# Reading a Helical Interface: Minibinder Trials on a SWIM-Type Domain

The most distinctive feature of this site is a phenylalanine at the end of a target helix, a broad greasy surface ringed by charged residues. A binder here has to cover the grease and answer the charges at once.

The target is a SWIM-type domain-containing protein from Halobacteria; SWIM domains are known as zinc-binding modules. The binder is a minibinder of 73 residues. Structures and binding effects alike were computed, not measured: plausible, but still only predictions.

Target sequence: MPSVTPLDFAAKRDSESASWTRADPEAALIERLSWDTWLVTLPDSDDVHEVSLHRDHGALNGECKVRETGEQCPARKYRDADEPCAHLCTIRKALVFNDEADDGTTIEVFERDDVEVAAADAHIEDAMADGGVRQ

Starting design: NSFRYYFHLLKKAQLHAMIKEARADPTPKNAERFKEQFSSLLREMIANGVDTSEVREIYQDALHMLKKRIAAQ

Backbone model:
């Protein structure tokens, strides 16, 4: 399978891009769907986006889709594959600060292989799926 | 391998605690303290043969946001 282009958050940060500056995990609503997926609603929009972010052999892989339609986030549709949108940048900032999703879980990015190993050996909600995160 | 995995998790948790502390009182003095703490964390990881790429990425984002908060005051 071809590899996914890693997301370049540093470029968006260093250029002070709108994607980075609009990203505000304290003001956004972040709801957890799974170990690598959240619903993100930015404070200036009613649109809900389904955002995924995980590592695959160290590379940060992610997607952002409009929840209602399933279509790719407009901010990514006409950009290079390595350019995160504000929704992805919101999750990136949240993980740096160990912010919590709506269910109290810490927002964290996991290596996909580690989660798959944990699922094979134990239930996905065990310590490996938590990534050692406690509240 | 198991040791390196859990050591990395421990150091990442330590980094996040350092970030929380710096975020709570964003001053130039505390930014310098944060940098010194991170240097020490890196030396420990290197001494134990543990990959540092993820903690370096988190650190750079955290430092950038800390500097922005300091400048906004």
């Amino acid at each position: 399978m071809p590899s996914v282009t890693p997301l370049d958050f540093a470029a968006k940060r260093d250029s002070e891009s709108a994607s980075w500056t609009r990203a505000d995990p304290e003001a956004a609503l972040i709801e957890r769907l799974s170990w690598d997926t959240w619903l993100v609603t930015l404070p200036d929009s009613d649109d809900v986006h389904e955002v995924s972010l995980h590592r695959d052999h160290g590379a940060l892989n992610g997607e952002c889709k409009v929840r209602e339609t399933g279509e790719q986030c407009p901010a990514r549709k006409y950009r290079d594959a390595d350019e995160p949108c504000a929704h992805l940048c919101t999750i990136r900032k949240a993980l740096v600060f160990n912010d919590e999703a709506d269910d109290g879980t810490t927002i964290e990015v996991f290596e996909r292989d580690d989660v798959e190993v944990a699922a094979a050996d134990a239930h996905i909600e065990d310590a490996m799926a938590d990534g050692g995160v406690r509240q | 391998n198991s040791f390196r995995y859990y050591f990395h998790l421990l150091k990442k948790a330590q980094l996040h605690a350092m970030i929380k502390e710096a975020r709570a009182d964003p001053t130039p003095k505390n930014a310098e303290r944060f940098k010194e703490q991170f240097s020490s964390l890196l030396r420990e990881m290197i001494a134990n043969g543990v990959d540092t790429s993820e903690v370096r990425e988190i650190y750079q984002d955290a430092l950038h946001m800390l500097k922005k908060r300091i400048a906004a005051q």

The phenylalanine is the target's F97. Beside it lie the target's W20, L95 and V96, with N98 and D99 in the loop that follows. Around them sit basic residues (R13, R55, R92, K93) and acidic ones (E16, E26, D114).

In the starting model, the binder used helices 1 and 3. From helix 1, I19 and R23 packed on F97, R23 also paired with E26 and D99, and H16 lay on V96 and N98, hydrogen bonding to N98 and to the backbone of V96. From helix 3, M65 covered W20, K93, V96 and F97, while I58 rested on V96. E54 and E57 formed salt bridges with R55, D61 with R13 and R92, K68 with E16, and R69 with E26. H64 packed on R13. This was the first current lead.

## Trial 1: I58K

In helix 3 of the binder, isoleucine 58 became lysine. The change was expected to reduce affinity sharply, so the starting design remained the current lead. I58 had packed on the target's V96. With K58 the model gave no reliable placement, so no new contacts can be read. A likely reason is that a charged side chain is a poor partner for a nonpolar valine.

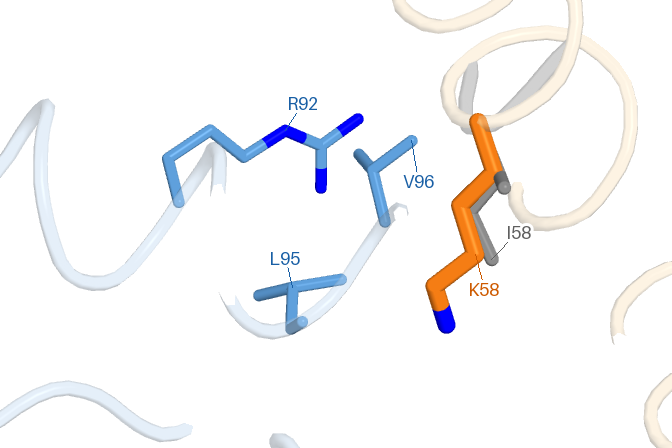
Close-up of I58K laid onto the earlier design's pose, with the old side chain gray, the new one orange and the target's R92, L95 and V96 blue. Dashes in these pictures mark polar contacts in a single prediction; a bond that most other predictions lack is treated as absent in the text.

## Trial 2: Q60E

Glutamine 60, also in helix 3, became glutamate. This was expected to enhance affinity, and the design with E60 became the current lead. Q60 had made only glancing contact with the target's R13; E60 formed a salt bridge with it. The two side chains are similar in size, so the gain probably came from the added negative charge meeting a positive one.

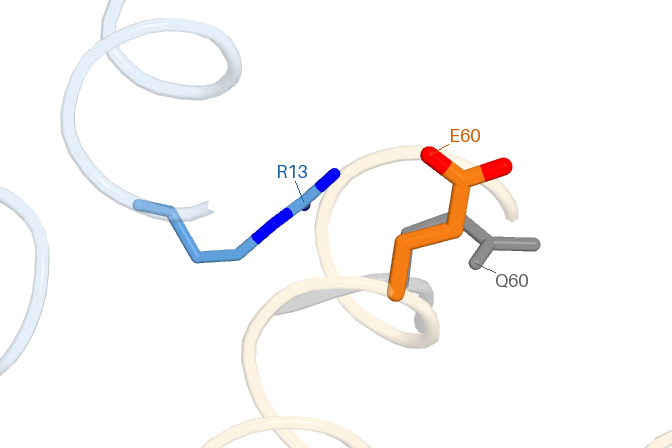
Close-up of Q60E with the target's R13.

## Trial 3: L41M

The change here was leucine 41 to methionine, in helix 2. Affinity was expected to stay about the same, and the current lead kept L41. Neither side chain had a lasting contact with the target. The model did lose the salt bridge between the binder's E60 and the target's R13, yet the prediction hardly moved. Swapping one nonpolar residue for another away from the interface would be expected to matter little.

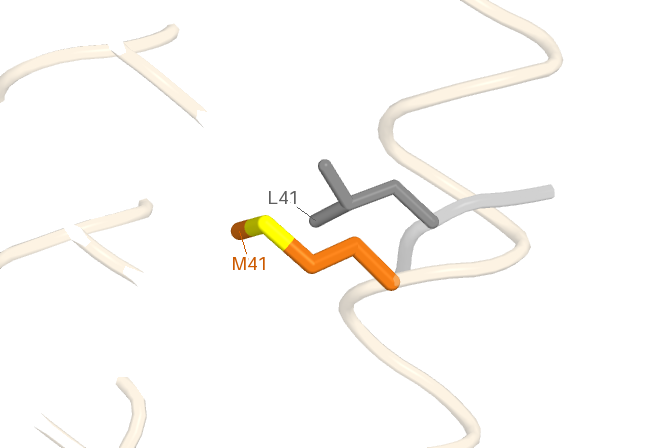
Close-up of L41M, where no target residue is close enough to be drawn.

## Trial 4: K20P, R23H, E54L and D61S

Four changes were made together: K20P and R23H in helix 1, E54L and D61S in helix 3. Together they were expected to reduce affinity severely, and none was carried forward. In the current lead, K20 only grazed F97 and N98. R23 packed on E26 and F97 and paired with E26 and D99, E54 packed on and paired with R55, and D61 paired with R13 and R92 while touching W20 and V96. The variant's pose was too uncertain to show what replaced these contacts. Proline tends to break helices, which may have contributed, but the four effects cannot be separated.

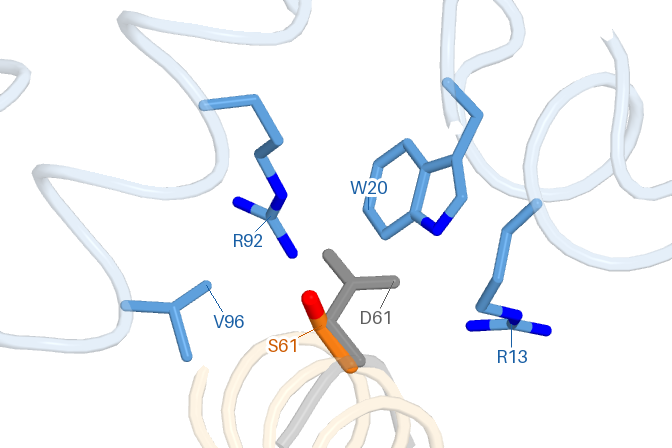
Close-up of D61S laid onto the earlier design's pose, with the target's R13, W20, R92 and V96.

## Trial 5: Y5R

Near the start of helix 1, tyrosine 5 became arginine. No real shift in affinity was expected, and Y5 stayed in the current lead. Y5 had no lasting target contact, and R5 only brushed D114. The charges are opposite, but the modelled contact was probably too slight to count for much.

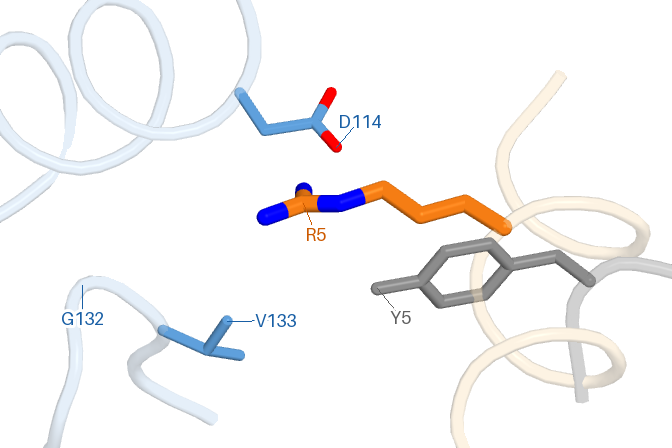
Close-up of Y5R with the target's D114, G132 and V133.

## Trial 6: E54W, E60Q, D61L and A62L

This set placed four changes close together in helix 3: E54W, E60Q, D61L and A62L. A very large loss of affinity was expected, and the current lead stood. Three acids had been paired with target arginines: E54 with R55, E60 with R13, and D61 with both R13 and R92. A62 had only skimmed V96. The new pose could not be trusted, so the replacement contacts are unknown. Losing three negative charges opposite a basic surface is a reasonable suspect. E60Q alone simply undoes trial 2, whose effect was more modest, so it probably does not account for the whole drop.

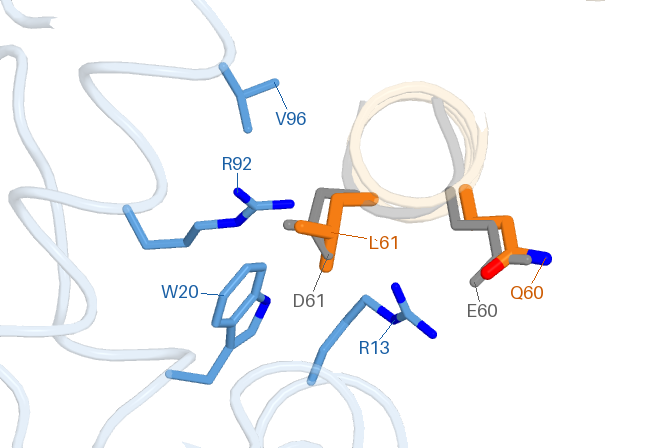
Close-up of D61L and E60Q laid onto the earlier design's pose, with the target's R13, W20, R92 and V96.

## Trial 7: A22F, E36S and L41M

One change fell in helix 1, A22F, and two in helix 2, E36S and L41M. The trio was expected to enhance affinity greatly, and all three entered the current lead. None of these positions had a steady target contact before or after. The one reported gain was elsewhere: the binder's L66, in helix 3, now packed on F97. That added nonpolar contact may have helped, but the contacts do not explain so large an effect. L41M had made little difference alone, which points towards A22F, E36S or the combination without deciding among them.

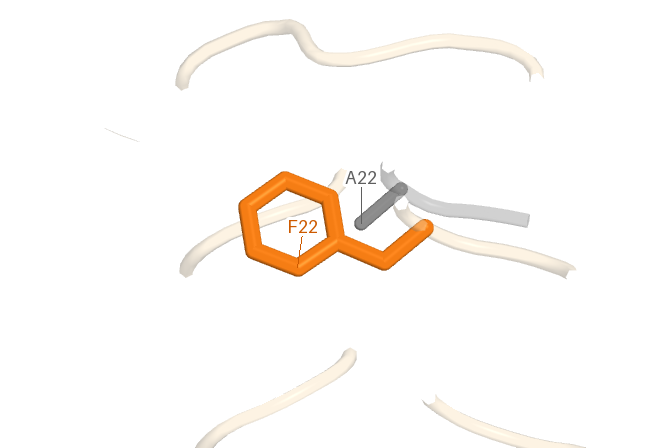
Close-up of A22F, where no target residue is close enough to be drawn.

## Trial 8: Y5F, E57S, D61H and M65F

Y5F lay in helix 1; E57S, D61H and M65F lay in helix 3. Affinity was expected to fall steeply with this combination, which was not kept. Y5 had barely met D114. E57 paired with R55 and its backbone hydrogen bonded to R92, D61 paired with R13 and R92, and M65 covered W20, K93, V96 and F97. No dependable pose emerged for the variant. The removal of two acids facing arginines may have hurt, though the trial cannot separate that from the other changes.

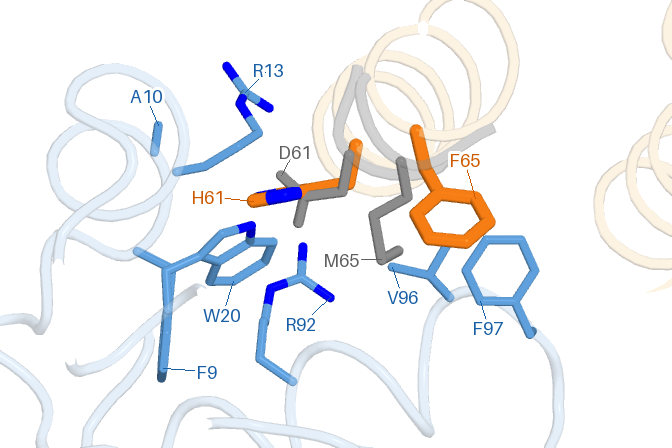
Close-up of D61H and M65F with the target's F9, A10, R13, W20, R92, V96 and F97.

## Trial 9: I58T

Position 58 was changed again, this time from isoleucine to threonine. Affinity was expected to hold roughly level, and I58 stayed in the current lead. I58 had packed on L95 and V96, whereas T58 only grazed R92 and V96. Meanwhile the binder's H16 gained a hydrogen bond to N98, which may have offset the weaker packing. Unlike the lysine of trial 1, threonine brings no charge to this spot.

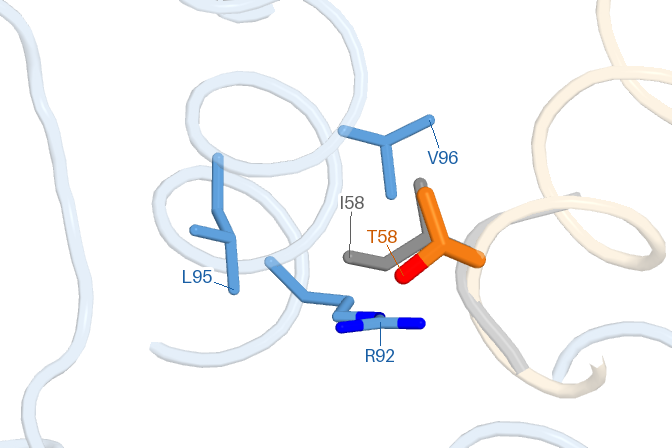
Close-up of I58T with the target's R92, L95 and V96.

## Trial 10: L66I

Leucine 66 in helix 3 became isoleucine, a change of shape but not of size. It was expected to reduce affinity, and L66 was retained. Both side chains packed on the target's F97, and H16 even gained a hydrogen bond to N98. The listed contacts therefore do not account for the loss; the different branching of isoleucine may fit less well, but that is only a guess.

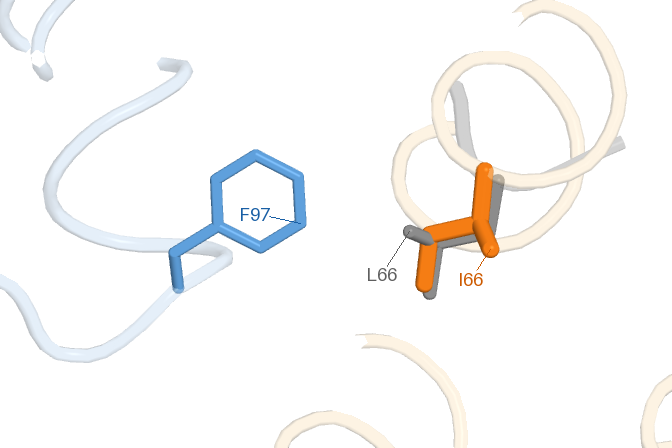
Close-up of L66I with the target's F97.

## Trial 11: Y5R, L10M, H16F and K67E

Helix 1 took three changes, Y5R, L10M and H16F, and helix 3 took one, K67E. As a group they were expected to enhance affinity, and all four joined the current lead. R5 now formed a salt bridge with D114, where Y5 had barely touched it. F16 gave up H16's hydrogen bond to the backbone of V96 but still packed on V96 and N98. Positions 10 and 67 had no steady target contact, and I58 lost its packing on V96. The new charge pair at R5 is a plausible contributor. Y5R alone had done little in trial 5, but there it made no salt bridge, so the credit remains shared.

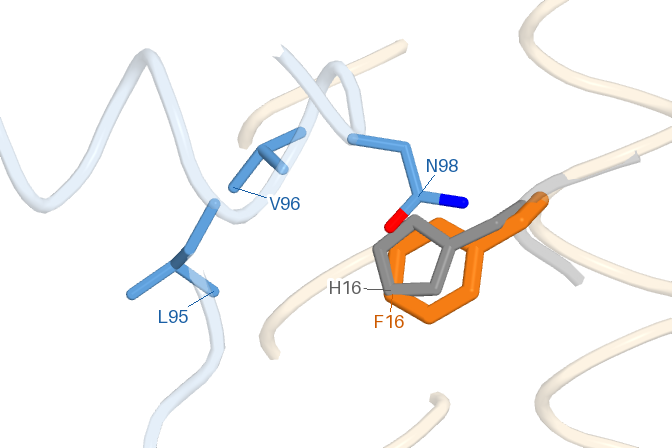
Close-up of H16F with the target's L95, V96 and N98.

## Trial 12: R5Q, E57F, L66F and R69P

R5Q was in helix 1, while E57F, L66F and R69P were in helix 3. The combined changes were expected to reduce affinity drastically, leaving the current lead unchanged. Three of the original residues held salt bridges: R5 with D114, E57 with R55, and R69 with E26. E57 also made a backbone hydrogen bond to R92, and L66 packed on F97. The variant could not be placed with confidence. All three replacements at the charged positions are uncharged, so those pairings could not be kept, although the share of each change is unknown.

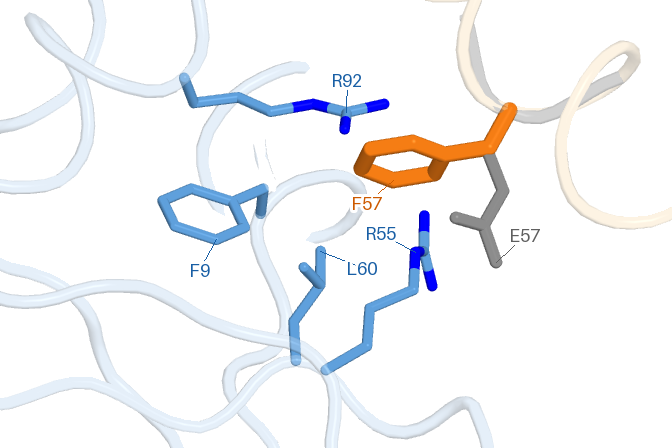
Close-up of E57F laid onto the earlier design's pose, with the target's F9, R55, L60 and R92.

## Trial 13: F16W, D61T, H64Y and M65R

The changes were F16W in helix 1 and D61T, H64Y and M65R in helix 3. A severe drop in affinity was expected, and the current lead was kept. F16 had packed on V96 and N98. D61 paired with R13 and R92, H64 packed on R13 and hydrogen bonded to E16, and M65 covered W20, K93, V96 and F97. What the new side chains touched is unclear, because the pose was unreliable. M65R would set a positive charge near K93, a likely source of repulsion, but it was not tested alone.

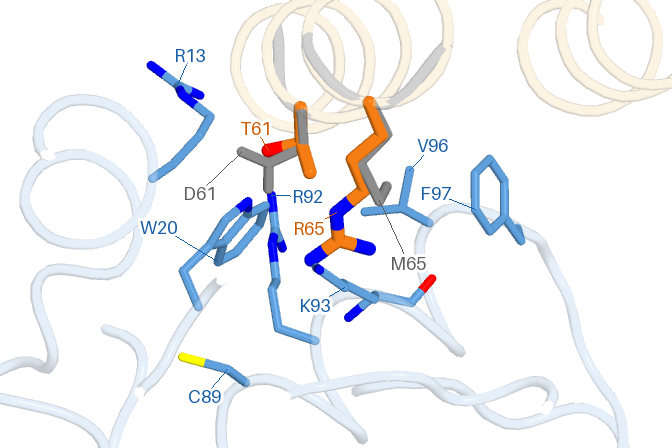
Close-up of M65R and D61T laid onto the earlier design's pose, with the target's R13, W20, C89, R92, K93, V96 and F97.

## Trial 14: A62T

Alanine 62, in helix 3, became threonine. This single change was expected to reduce affinity very strongly, and A62 stayed. Both residues made only slight contact with V96. The differences lay nearby: E57 lost its backbone hydrogen bond to R92, and E60 lost its salt bridge with R13. Threonine is larger than alanine, so crowding may have disturbed the neighbours. The E60 loss alone is an unlikely explanation, since trial 3 showed the same loss with little effect.

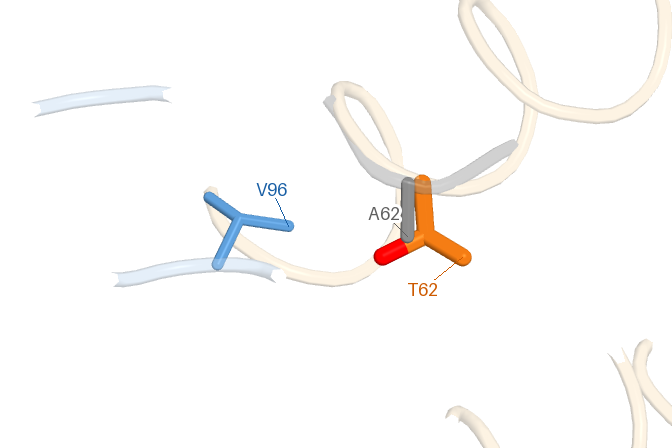
Close-up of A62T with the target's V96.

## Trial 15: F16V

At position 16 in helix 1, phenylalanine became valine. A large loss of affinity was expected, and F16 was kept. F16 had packed on both V96 and N98; V16 reached only N98. Valine is smaller and not aromatic, so it probably covered too little of the nonpolar surface.

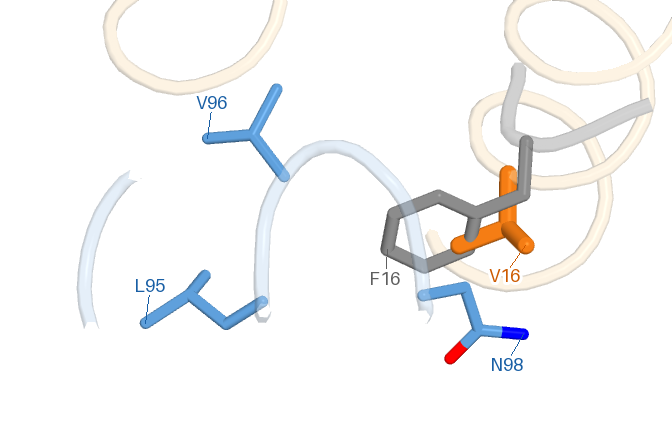
Close-up of F16V with the target's L95, V96 and N98.

## Trial 16: I19L, E57Y, A62N and M65L

I19L was made in helix 1, along with E57Y, A62N and M65L in helix 3. The set was expected to weaken binding greatly, and nothing was carried forward. I19 and M65 both packed on F97, with M65 also covering W20, K93 and V96. E57 paired with R55 and reached R92 through its backbone, and A62 just touched V96. The modelled pose was too doubtful to give new contacts. Tyrosine cannot supply glutamate's negative charge to R55, one possible cause among four changes.

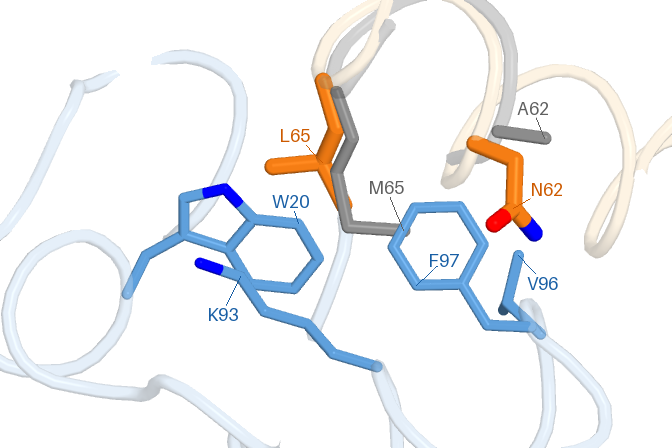
Close-up of M65L and A62N laid onto the earlier design's pose, with the target's W20, K93, V96 and F97.

## Trial 17: E54D, D61Q, H64D and L66Y

All four changes were in helix 3: E54D, D61Q, H64D and L66Y. Predicted affinity fell far below that of the current lead, which stayed in place. E54 had packed on and paired with R55, D61 had paired with R13 and R92, H64 had packed on R13 and hydrogen bonded to E16, and L66 had packed on F97. The variant's own contacts could not be established. H64D may have put a negative charge near the equally negative E16, but the trial does not isolate it.

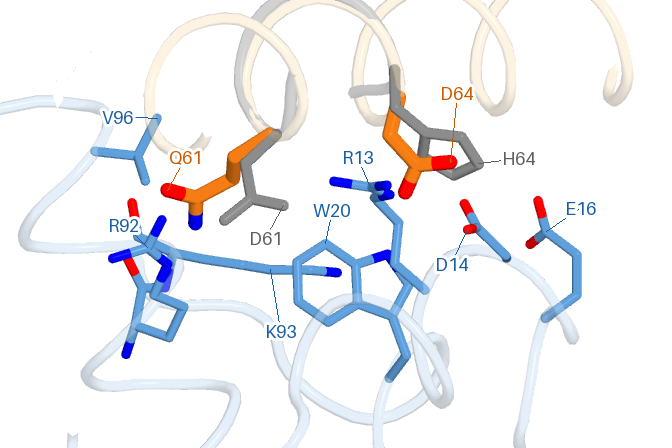
Close-up of D61Q and H64D laid onto the earlier design's pose, with the target's R13, D14, E16, W20, R92, K93 and V96.

## Trial 18: K68R

Lysine 68 in helix 3 became arginine. Affinity was expected to be much the same, and K68 remained. K68 had a salt bridge with the target's E16; R68 kept it and packed on E16 as well. Both residues are positively charged, which probably explains why the exchange was nearly neutral.

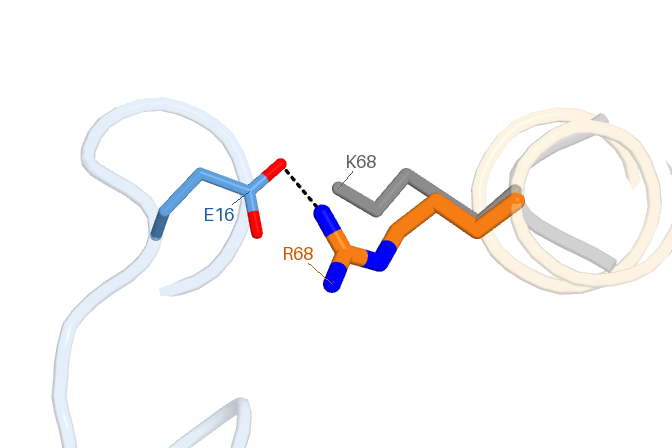
Close-up of K68R with the target's E16.

## Trial 19: E57L, D61E and L66V

Three positions in helix 3 were changed: E57L, D61E and L66V. Together they were expected to reduce affinity heavily, and the current lead held. E57 had paired with R55 and used its backbone to hydrogen bond to R92. D61 had paired with R13 and R92 and packed on V96, and L66 had packed on F97. The replacements had no trustworthy pose. Leucine cannot form E57's salt bridge, a probable part of the loss, whereas D61E at least preserved the charge.

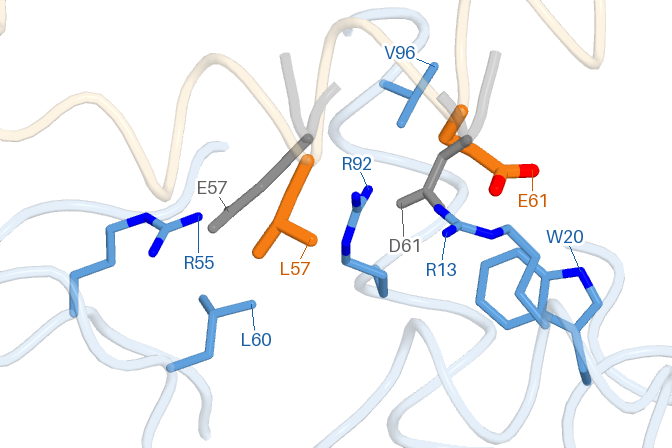
Close-up of D61E and E57L with the target's R13, W20, R55, L60, R92 and V96.

## The Final Design

The overall best design was the one that emerged from trial 11. It combines Q60E from trial 2, A22F, E36S and L41M from trial 7, and Y5R, L10M, H16F and K67E from trial 11. Compared with the starting design, it is expected to enhance affinity greatly.

Final design: NSFRRYFHLMKKAQLFAMIKEFRADPTPKNAERFKSQFSSMLREMIANGVDTSEVREIYEDALHMLEKRIAAQ

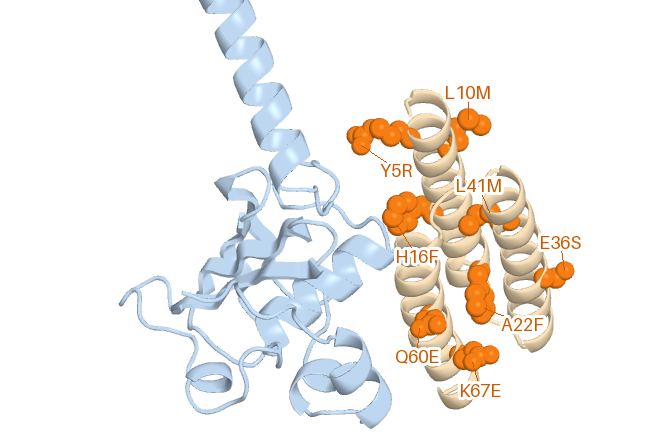
The whole final complex, with the target pale blue, the binder pale orange and the side chains that differ from the start shown as orange spheres.

## What This Target Wants from a Binder

The predictions favor a nonpolar centre. The binder's I19, M65 and L66 gather on the target's F97, with M65 reaching W20 and V96 too. L66 is the best tested of these, since even isoleucine was expected to cost affinity; replacements at 19 and 65 failed only in groups. Position 16 favors a broad aromatic, as phenylalanine was far ahead of valine, while tryptophan was tried only in company. Position 58 tolerates threonine but not lysine, so a positive charge is best avoided there.

Around that centre, charges should oppose the target's. Acids at 54, 57, 60 and 61 face R55, R13 and R92. Only position 60 was isolated, and there glutamate beat glutamine; at the others, the case for the acids rests on combined changes. Basic residues suit 5, 23, 68 and 69, opposite D114, E26, D99 and E16. At 68 either lysine or arginine serves, while the support for 5, 23 and 69 is less direct.

Position 62 favors a small residue: threonine alone was expected to be very costly, despite alanine's slight contact. Proline within the helices is best avoided on general grounds, though it was never tried alone. Finally, trial 7 is a reminder that changes away from the interface can matter greatly in the predictions, even when the contacts do not say why.